# Point mutations in a minibinder against a Rieske protein

A histidine in a loop of the iron-sulfur cluster-binding motif is the most distinctive residue of this site on the Rieske Fe-S protein from Bradyrhizobium. The binder is a helical miniprotein of 92 residues. All structures and binding outcomes here come from prediction, not experiment.

Target sequence: MLVFSEGDKEGKPITAADLPAGGPPVHAWPKDPKTSVVRSASRLNEILIIKLDPAELDEKTAARAVDGIIAYSAICSHAGCPVTAWVKSDVGDKEVFKCMCHNSEYDPRAGAQVVFGPAPRRLAALPVALADGSLSVAGNFIGKVGGAQPG

Starting binder: SLRAYLRGEISAREYRERMRRFARRNFRRYMRGFMPPGEEMSEEEERELREMLANAFENIARLQIRLARRGEYREARRRYRETMRAFLPYVQ

Folding the sequences together gives this model.
Amino acid sequence: MLVFSEGDKEGKPITAADLPAGGPPVHAWPKDPKTSVVRSASRLNEILIIKLDPAELDEKTAARAVDGIIAYSAICSHAGCPVTAWVKSDVGDKEVFKCMCHNSEYDPRAGAQVVFGPAPRRLAALPVALADGSLSVAGNFIGKVGGAQPG
Amino acid sequence: SLRAYLRGEISAREYRERMRRFARRNFRRYMRGFMPPGEEMSEEEERELREMLANAFENIARLQIRLARRGEYREARRRYRETMRAFLPYVQ
Repeated sequence: MLVFSEGDKEGKPITAADLPAGGPPVHAWPKDPKTSVVRSASRLNEILIIKLDPAELDEKTAARAVDGIIAYSAICSHAGCPVTAWVKSDVGDKEVFKCMCHNSEYDPRAGAQVVFGPAPRRLAALPVALADGSLSVAGNFIGKVGGAQPG
Repeated sequence: SLRAYLRGEISAREYRERMRRFARRNFRRYMRGFMPPGEEMSEEEERELREMLANAFENIARLQIRLARRGEYREARRRYRETMRAFLPYVQ
């Protein structure tokens, strides 16, 4: 199960109706359905969820999506800052995820690949599913979560 | 480099291509500086990261080209320095 990580709905299950078409994304925690424990003790568990037009998603991204809903780790792969902005890309015409610490930009349509800035990896993807309108985790993160240590 | 492009010594296309080549030449240094010891990448993962880095450096050039075409040469130089500094924290 995925629950809101902040705001008036904090801790409430996220439904498909809660996600505006075309963004902005929402921030979430995974919640264990068996124990009801919200996995918010580590910032590394924070998730970005966005609803986009399925026609805009690349093939691999569409395979993880449900009704255009896709999810990613919210933790920048450069320095581990939270990815908080949804803004027009510095190098394109569409909105992208942007980490404001060092201006890394990620395209959710293409598996959160880095399209600008110093991040060395895409954001790890989280497979999701809908069950009775509620959004849930459908698998483990694909890829590494967390920031890189500068050498 | 950005200086050569701003002086008209190379085309926008050549500037983008030079940045891609720079990324490819420095890929292992960049990845070594960010990879924890003992971690391994598959050949497919490495190929994807090489292309992502090349695309990222080309996009640095694309931003500078956009700024220069708007007459914002000082901003182009500032954004270049800012972004390159963040990419190469382990400059030797």

Each mutant is compared with the template, the best design up to that point. Target residues are labelled as such; all others belong to the binder.

## R66Y

R66, in helix 3, hydrogen-bonds to the backbone of target D90 and rests against target V91. Placed in the template, R66Y shifts predicted binding sharply for the worse. No reliable binding mode emerges. A rigid, neutral ring probably cannot replace a flexible, positive hydrogen-bond donor beside this acidic loop.

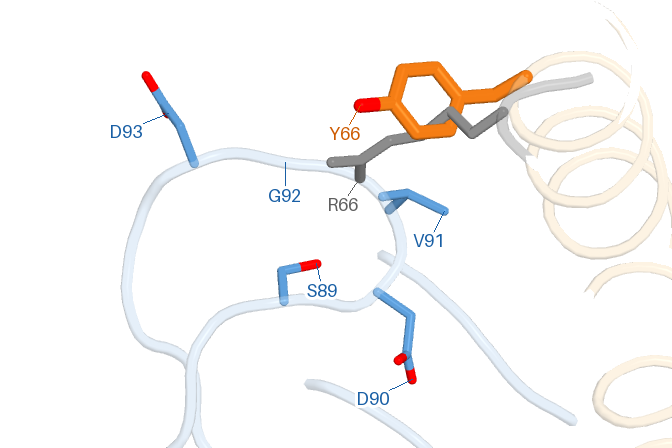
R66Y near target D90 and V91, with the old side chain in gray, the new one in orange and target residues in blue. Each close-up shows one of several predicted models, with close polar atoms joined by dashes; the text follows the consensus of the predictions, so the two can differ.

## A86V

A86, in helix 4, lies against target H102 and P118, and its backbone hydrogen-bonds to target H78. The predicted outcome for A86V is a loss of affinity. The mutant cannot be placed with confidence, perhaps because branched valine crowds a spot where the helix comes close to the target.

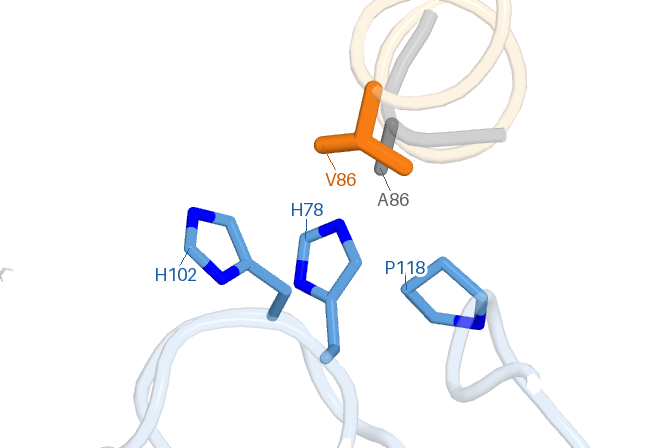
A86V with target H78, H102 and P118.

## I60A

I60, in helix 3, only grazes target F116. With I60A, the binder is expected to bind far less tightly. Its position on the target becomes uncertain. So faint a contact hardly explains the loss, although alanine may be too short to fill the space beside the ring.

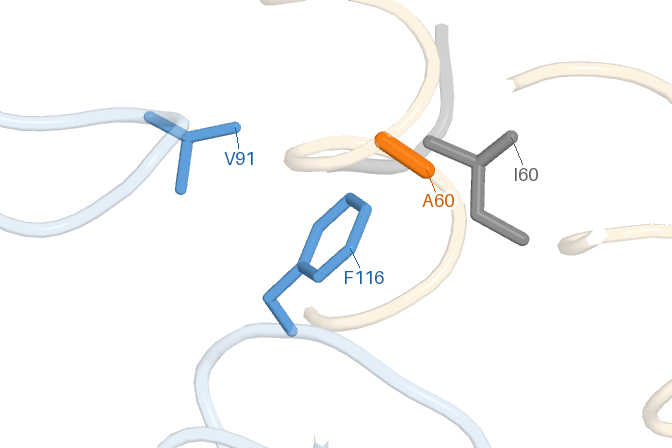
I60A, overlaid on the earlier design's pose, with target V91 and F116.

## I60Q

The same isoleucine, at the fringe of target F116, becomes glutamine. I60Q is expected to strengthen the complex greatly. Q60 and A56 both settle against target F116, Y90 meets target A148, and E45 forms a salt bridge with target R121, while F87 leaves target G117 and P118. Glutamine's longer, unbranched side chain plausibly reaches the ring better than isoleucine or alanine can. The I60Q mutant becomes the template.

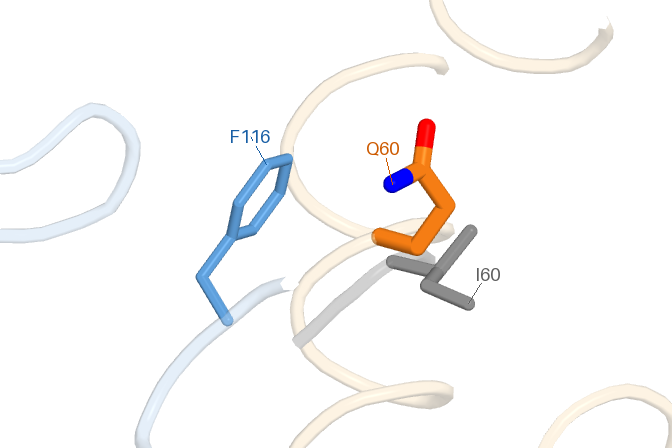
I60Q beside target F116.

## R79H

R79, in helix 4, forms a salt bridge with target D90, despite the like charge of target K98 nearby. Set against the template, the R79H mutant is far inferior in predicted binding. H79 makes no lasting contact and the binder shifts, losing the E45 salt bridge to target R121 and the E82 hydrogen bond to target N103. Histidine is probably too short and too weakly charged to hold the aspartate.

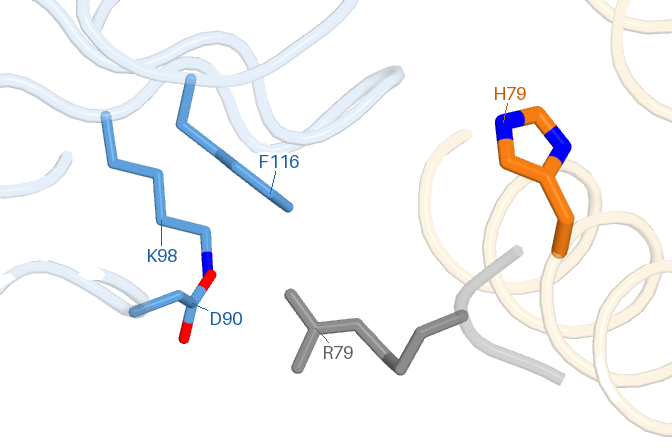
R79H with target D90, K98 and F116.

## P36E

P36, in the loop after helix 2, brushes target K144 and Q149. The sequence containing P36E is predicted to bind more tightly. E36 itself only skims target K144. Elsewhere, target R121 gains a hydrogen bond from the F34 backbone and trades its E45 salt bridge for one with E39. Q60 reaches target G117, and Y30 leaves target P120. Removing proline may let the loop settle, and an acid should suit these basic surroundings. P36E joins I60Q in the template.

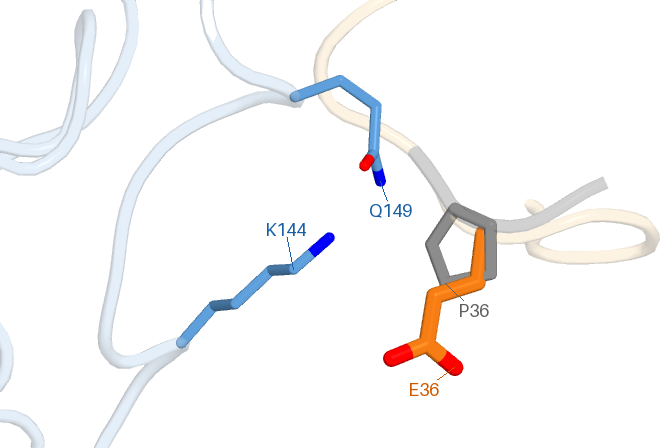
P36E near target K144 and Q149.

## T83N

T83, in helix 4, has no persistent contact with the target. Introduced into the template, T83N leaves predicted binding about where it was. N83 lightly touches target G117 and P118, while Q60 loses target G117. These small changes may offset each other, and the mutation is not kept.

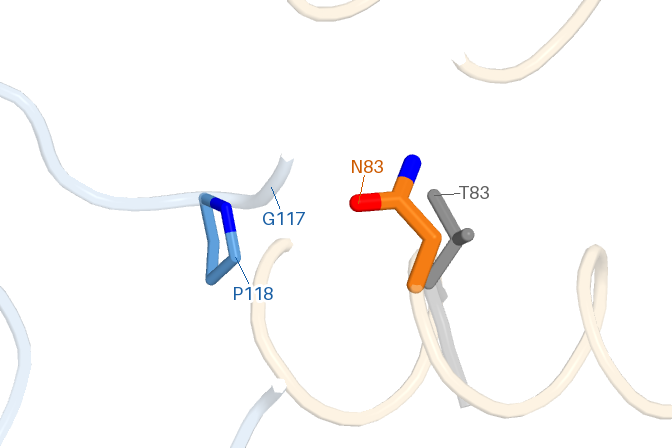
T83N near target G117 and P118.

## N59Y

N59, in helix 3, sits against target V91 and hydrogen-bonds to the backbone of target V115. For N59Y, the prediction is a large loss of affinity. No dependable arrangement of the complex is found. Tyrosine is likely too bulky to fit where a compact amide meets the target strand.

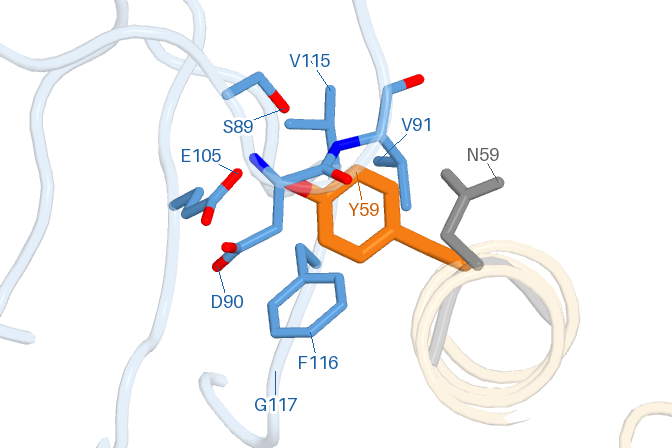
N59Y, overlaid on the earlier design's pose, with target V91, V115 and F116.

## F57Y

F57, in helix 3, makes glancing contact with target G117 and P118. With F57Y, the binder is expected to bind about as tightly. Y57 leans on target P118, but L49 leaves target R121 and the R79 salt bridge to target D90 disappears. The retained six-membered ring seems to suit the position. The template is unchanged.

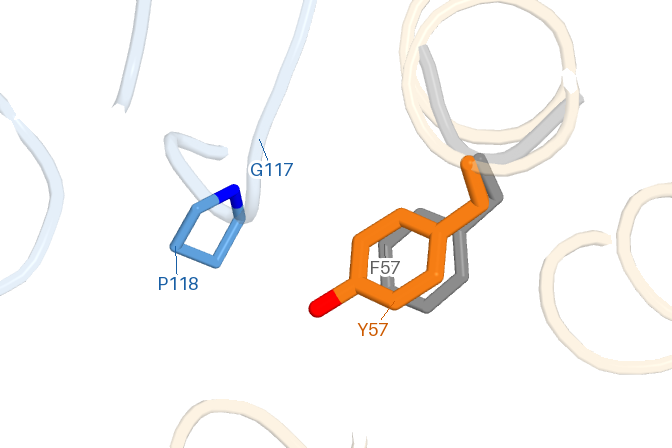
F57Y beside target G117 and P118.

## F34W

F34, in helix 2, nestles against target H78, P120 and A148, and its backbone hydrogen-bonds to target R121 and K144. F34W is expected to weaken the complex severely. W34 keeps target H78, P120 and R121 but loses A148 and K144. Y30 regains target P120, whereas Q60 leaves target G117 and Y90 leaves target A148. The larger indole may push the target's A148 loop away.

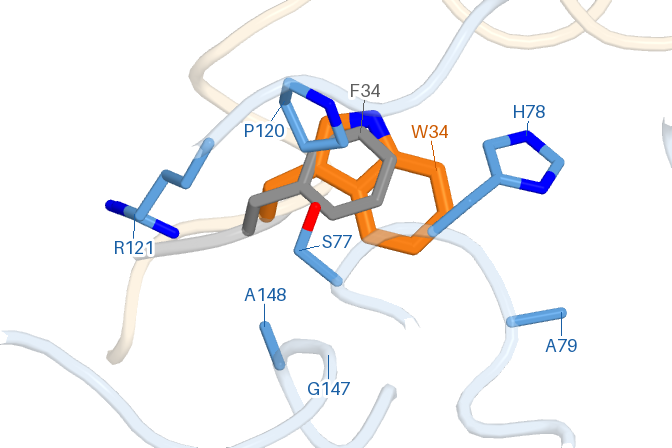
F34W with target H78, P120, R121 and A148.

## F57H

Here F57, still at the edge of target G117 and P118, becomes histidine. Compared with the template, the F57H mutant is inferior in modelled binding. H57 holds no stable contact, and Q60 loses target G117. A smaller, more polar ring probably covers the target proline less well than phenylalanine or tyrosine.

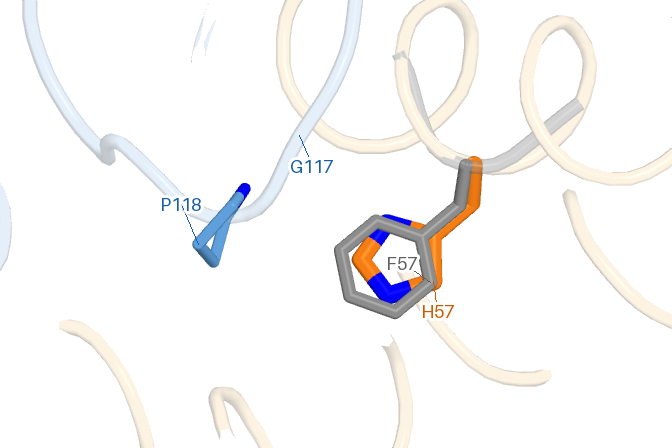
F57H beside target G117 and P118.

## E48R

E48, in helix 3, forms a salt bridge with target R122. The sequence containing E48R is predicted to bind far more loosely. It adopts no trustworthy docked position. Reversing the charge presumably turns attraction into repulsion.

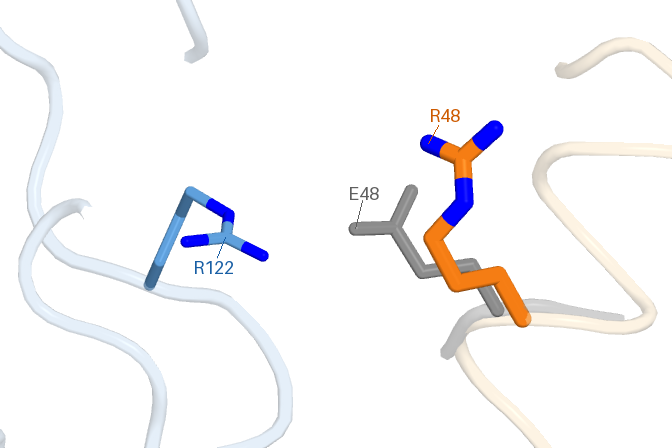
E48R, overlaid on the earlier design's pose, with target R122.

## A86P

A86 contacts target H102 and P118 and makes its backbone hydrogen bond to target H78. In the template, A86P shifts predicted binding strongly downward. P86 keeps target H102 and P118 but loses the hydrogen bond. E36 gains target Q149, while Q60 leaves target G117 and L63 leaves target D90. Proline probably distorts the helix and, like valine, may disturb a close approach that alanine allows.

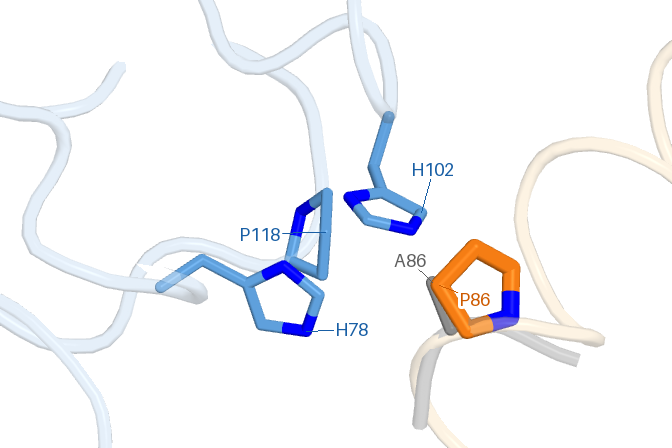
A86P with target H78, H102 and P118.

## F34Q

Glutamine replaces the F34 ring that lies among target H78, P120 and A148. The computed outcome for F34Q is a large drop in affinity. Q34 retains only target P120, and the backbone hydrogen bonds go. Q60 also loses target G117, and Y90 loses target A148. A slender polar chain apparently cannot fill this space.

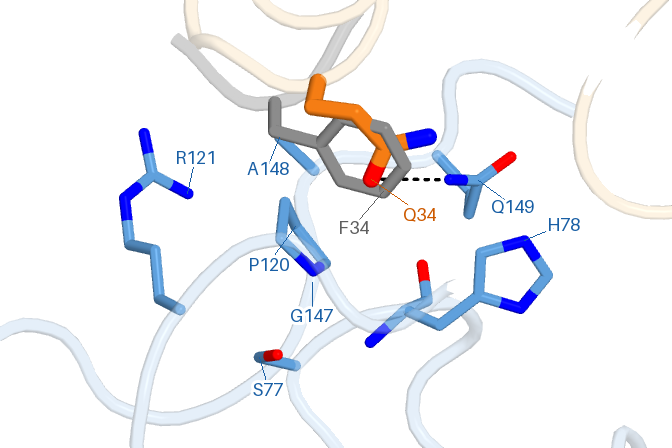
F34Q with target H78, P120, R121 and A148.

## F34Y

This mutation adds a hydroxyl to F34, the ring contacting target H78, P120 and A148. With F34Y, the binder is expected to bind essentially as tightly. Y34 keeps those contacts and the hydrogen bond to target R121, loses that to K144, and adds one to the H78 backbone. Y30 meets target P120, P89 meets target P150, and Y90 hydrogen-bonds to the target A148 backbone, while Q60 leaves target G117. The extra contacts bring no net gain, suggesting that ring size matters most. F34 is retained.

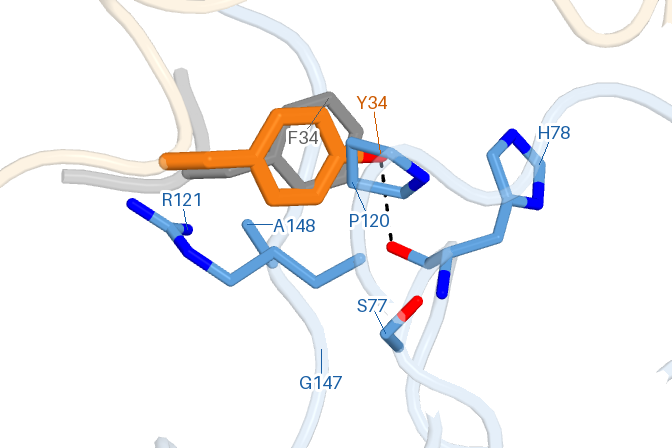
F34Y with target H78, P120, R121 and A148.

## The final design

The best design carries I60Q and P36E. It is predicted to bind far better than the starting binder, with a confidently modelled interface.

Final binder: SLRAYLRGEISAREYRERMRRFARRNFRRYMRGFMEPGEEMSEEEERELREMLANAFENQARLQIRLARRGEYREARRRYRETMRAFLPYVQ

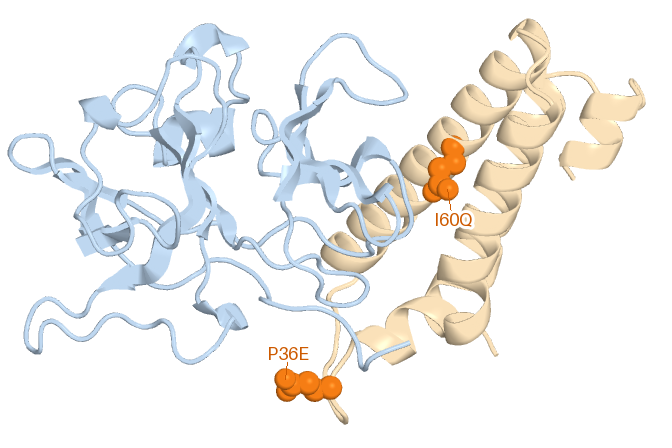
The final complex, with the target in pale blue, the binder in pale orange and the mutated side chains as orange spheres.

## What the target wants

The predictions favor a six-membered aromatic ring at binder position 34, against target H78, P120 and A148, and another at 57, near target P118. Phenylalanine and tyrosine serve about equally at both. At 60 they favor glutamine, which covers target F116 alongside A56 and L63 and hydrogen-bonds to the target G117 backbone. Close approaches suit compact residues: asparagine at 59 for the target V115 backbone, and alanine at 86 beside target H78 and H102.

Favored charges complement the target, with R66 and R79 facing target D90, E48 facing target R122, and E39 facing target R121 and K144. Glutamate is preferred to proline at 36, while 83 accepts threonine or asparagine.

The predictions argue against tryptophan or glutamine at 34, arginine at 48, histidine at 57 or 79, tyrosine at 59 or 66, alanine at 60, and valine or proline at 86.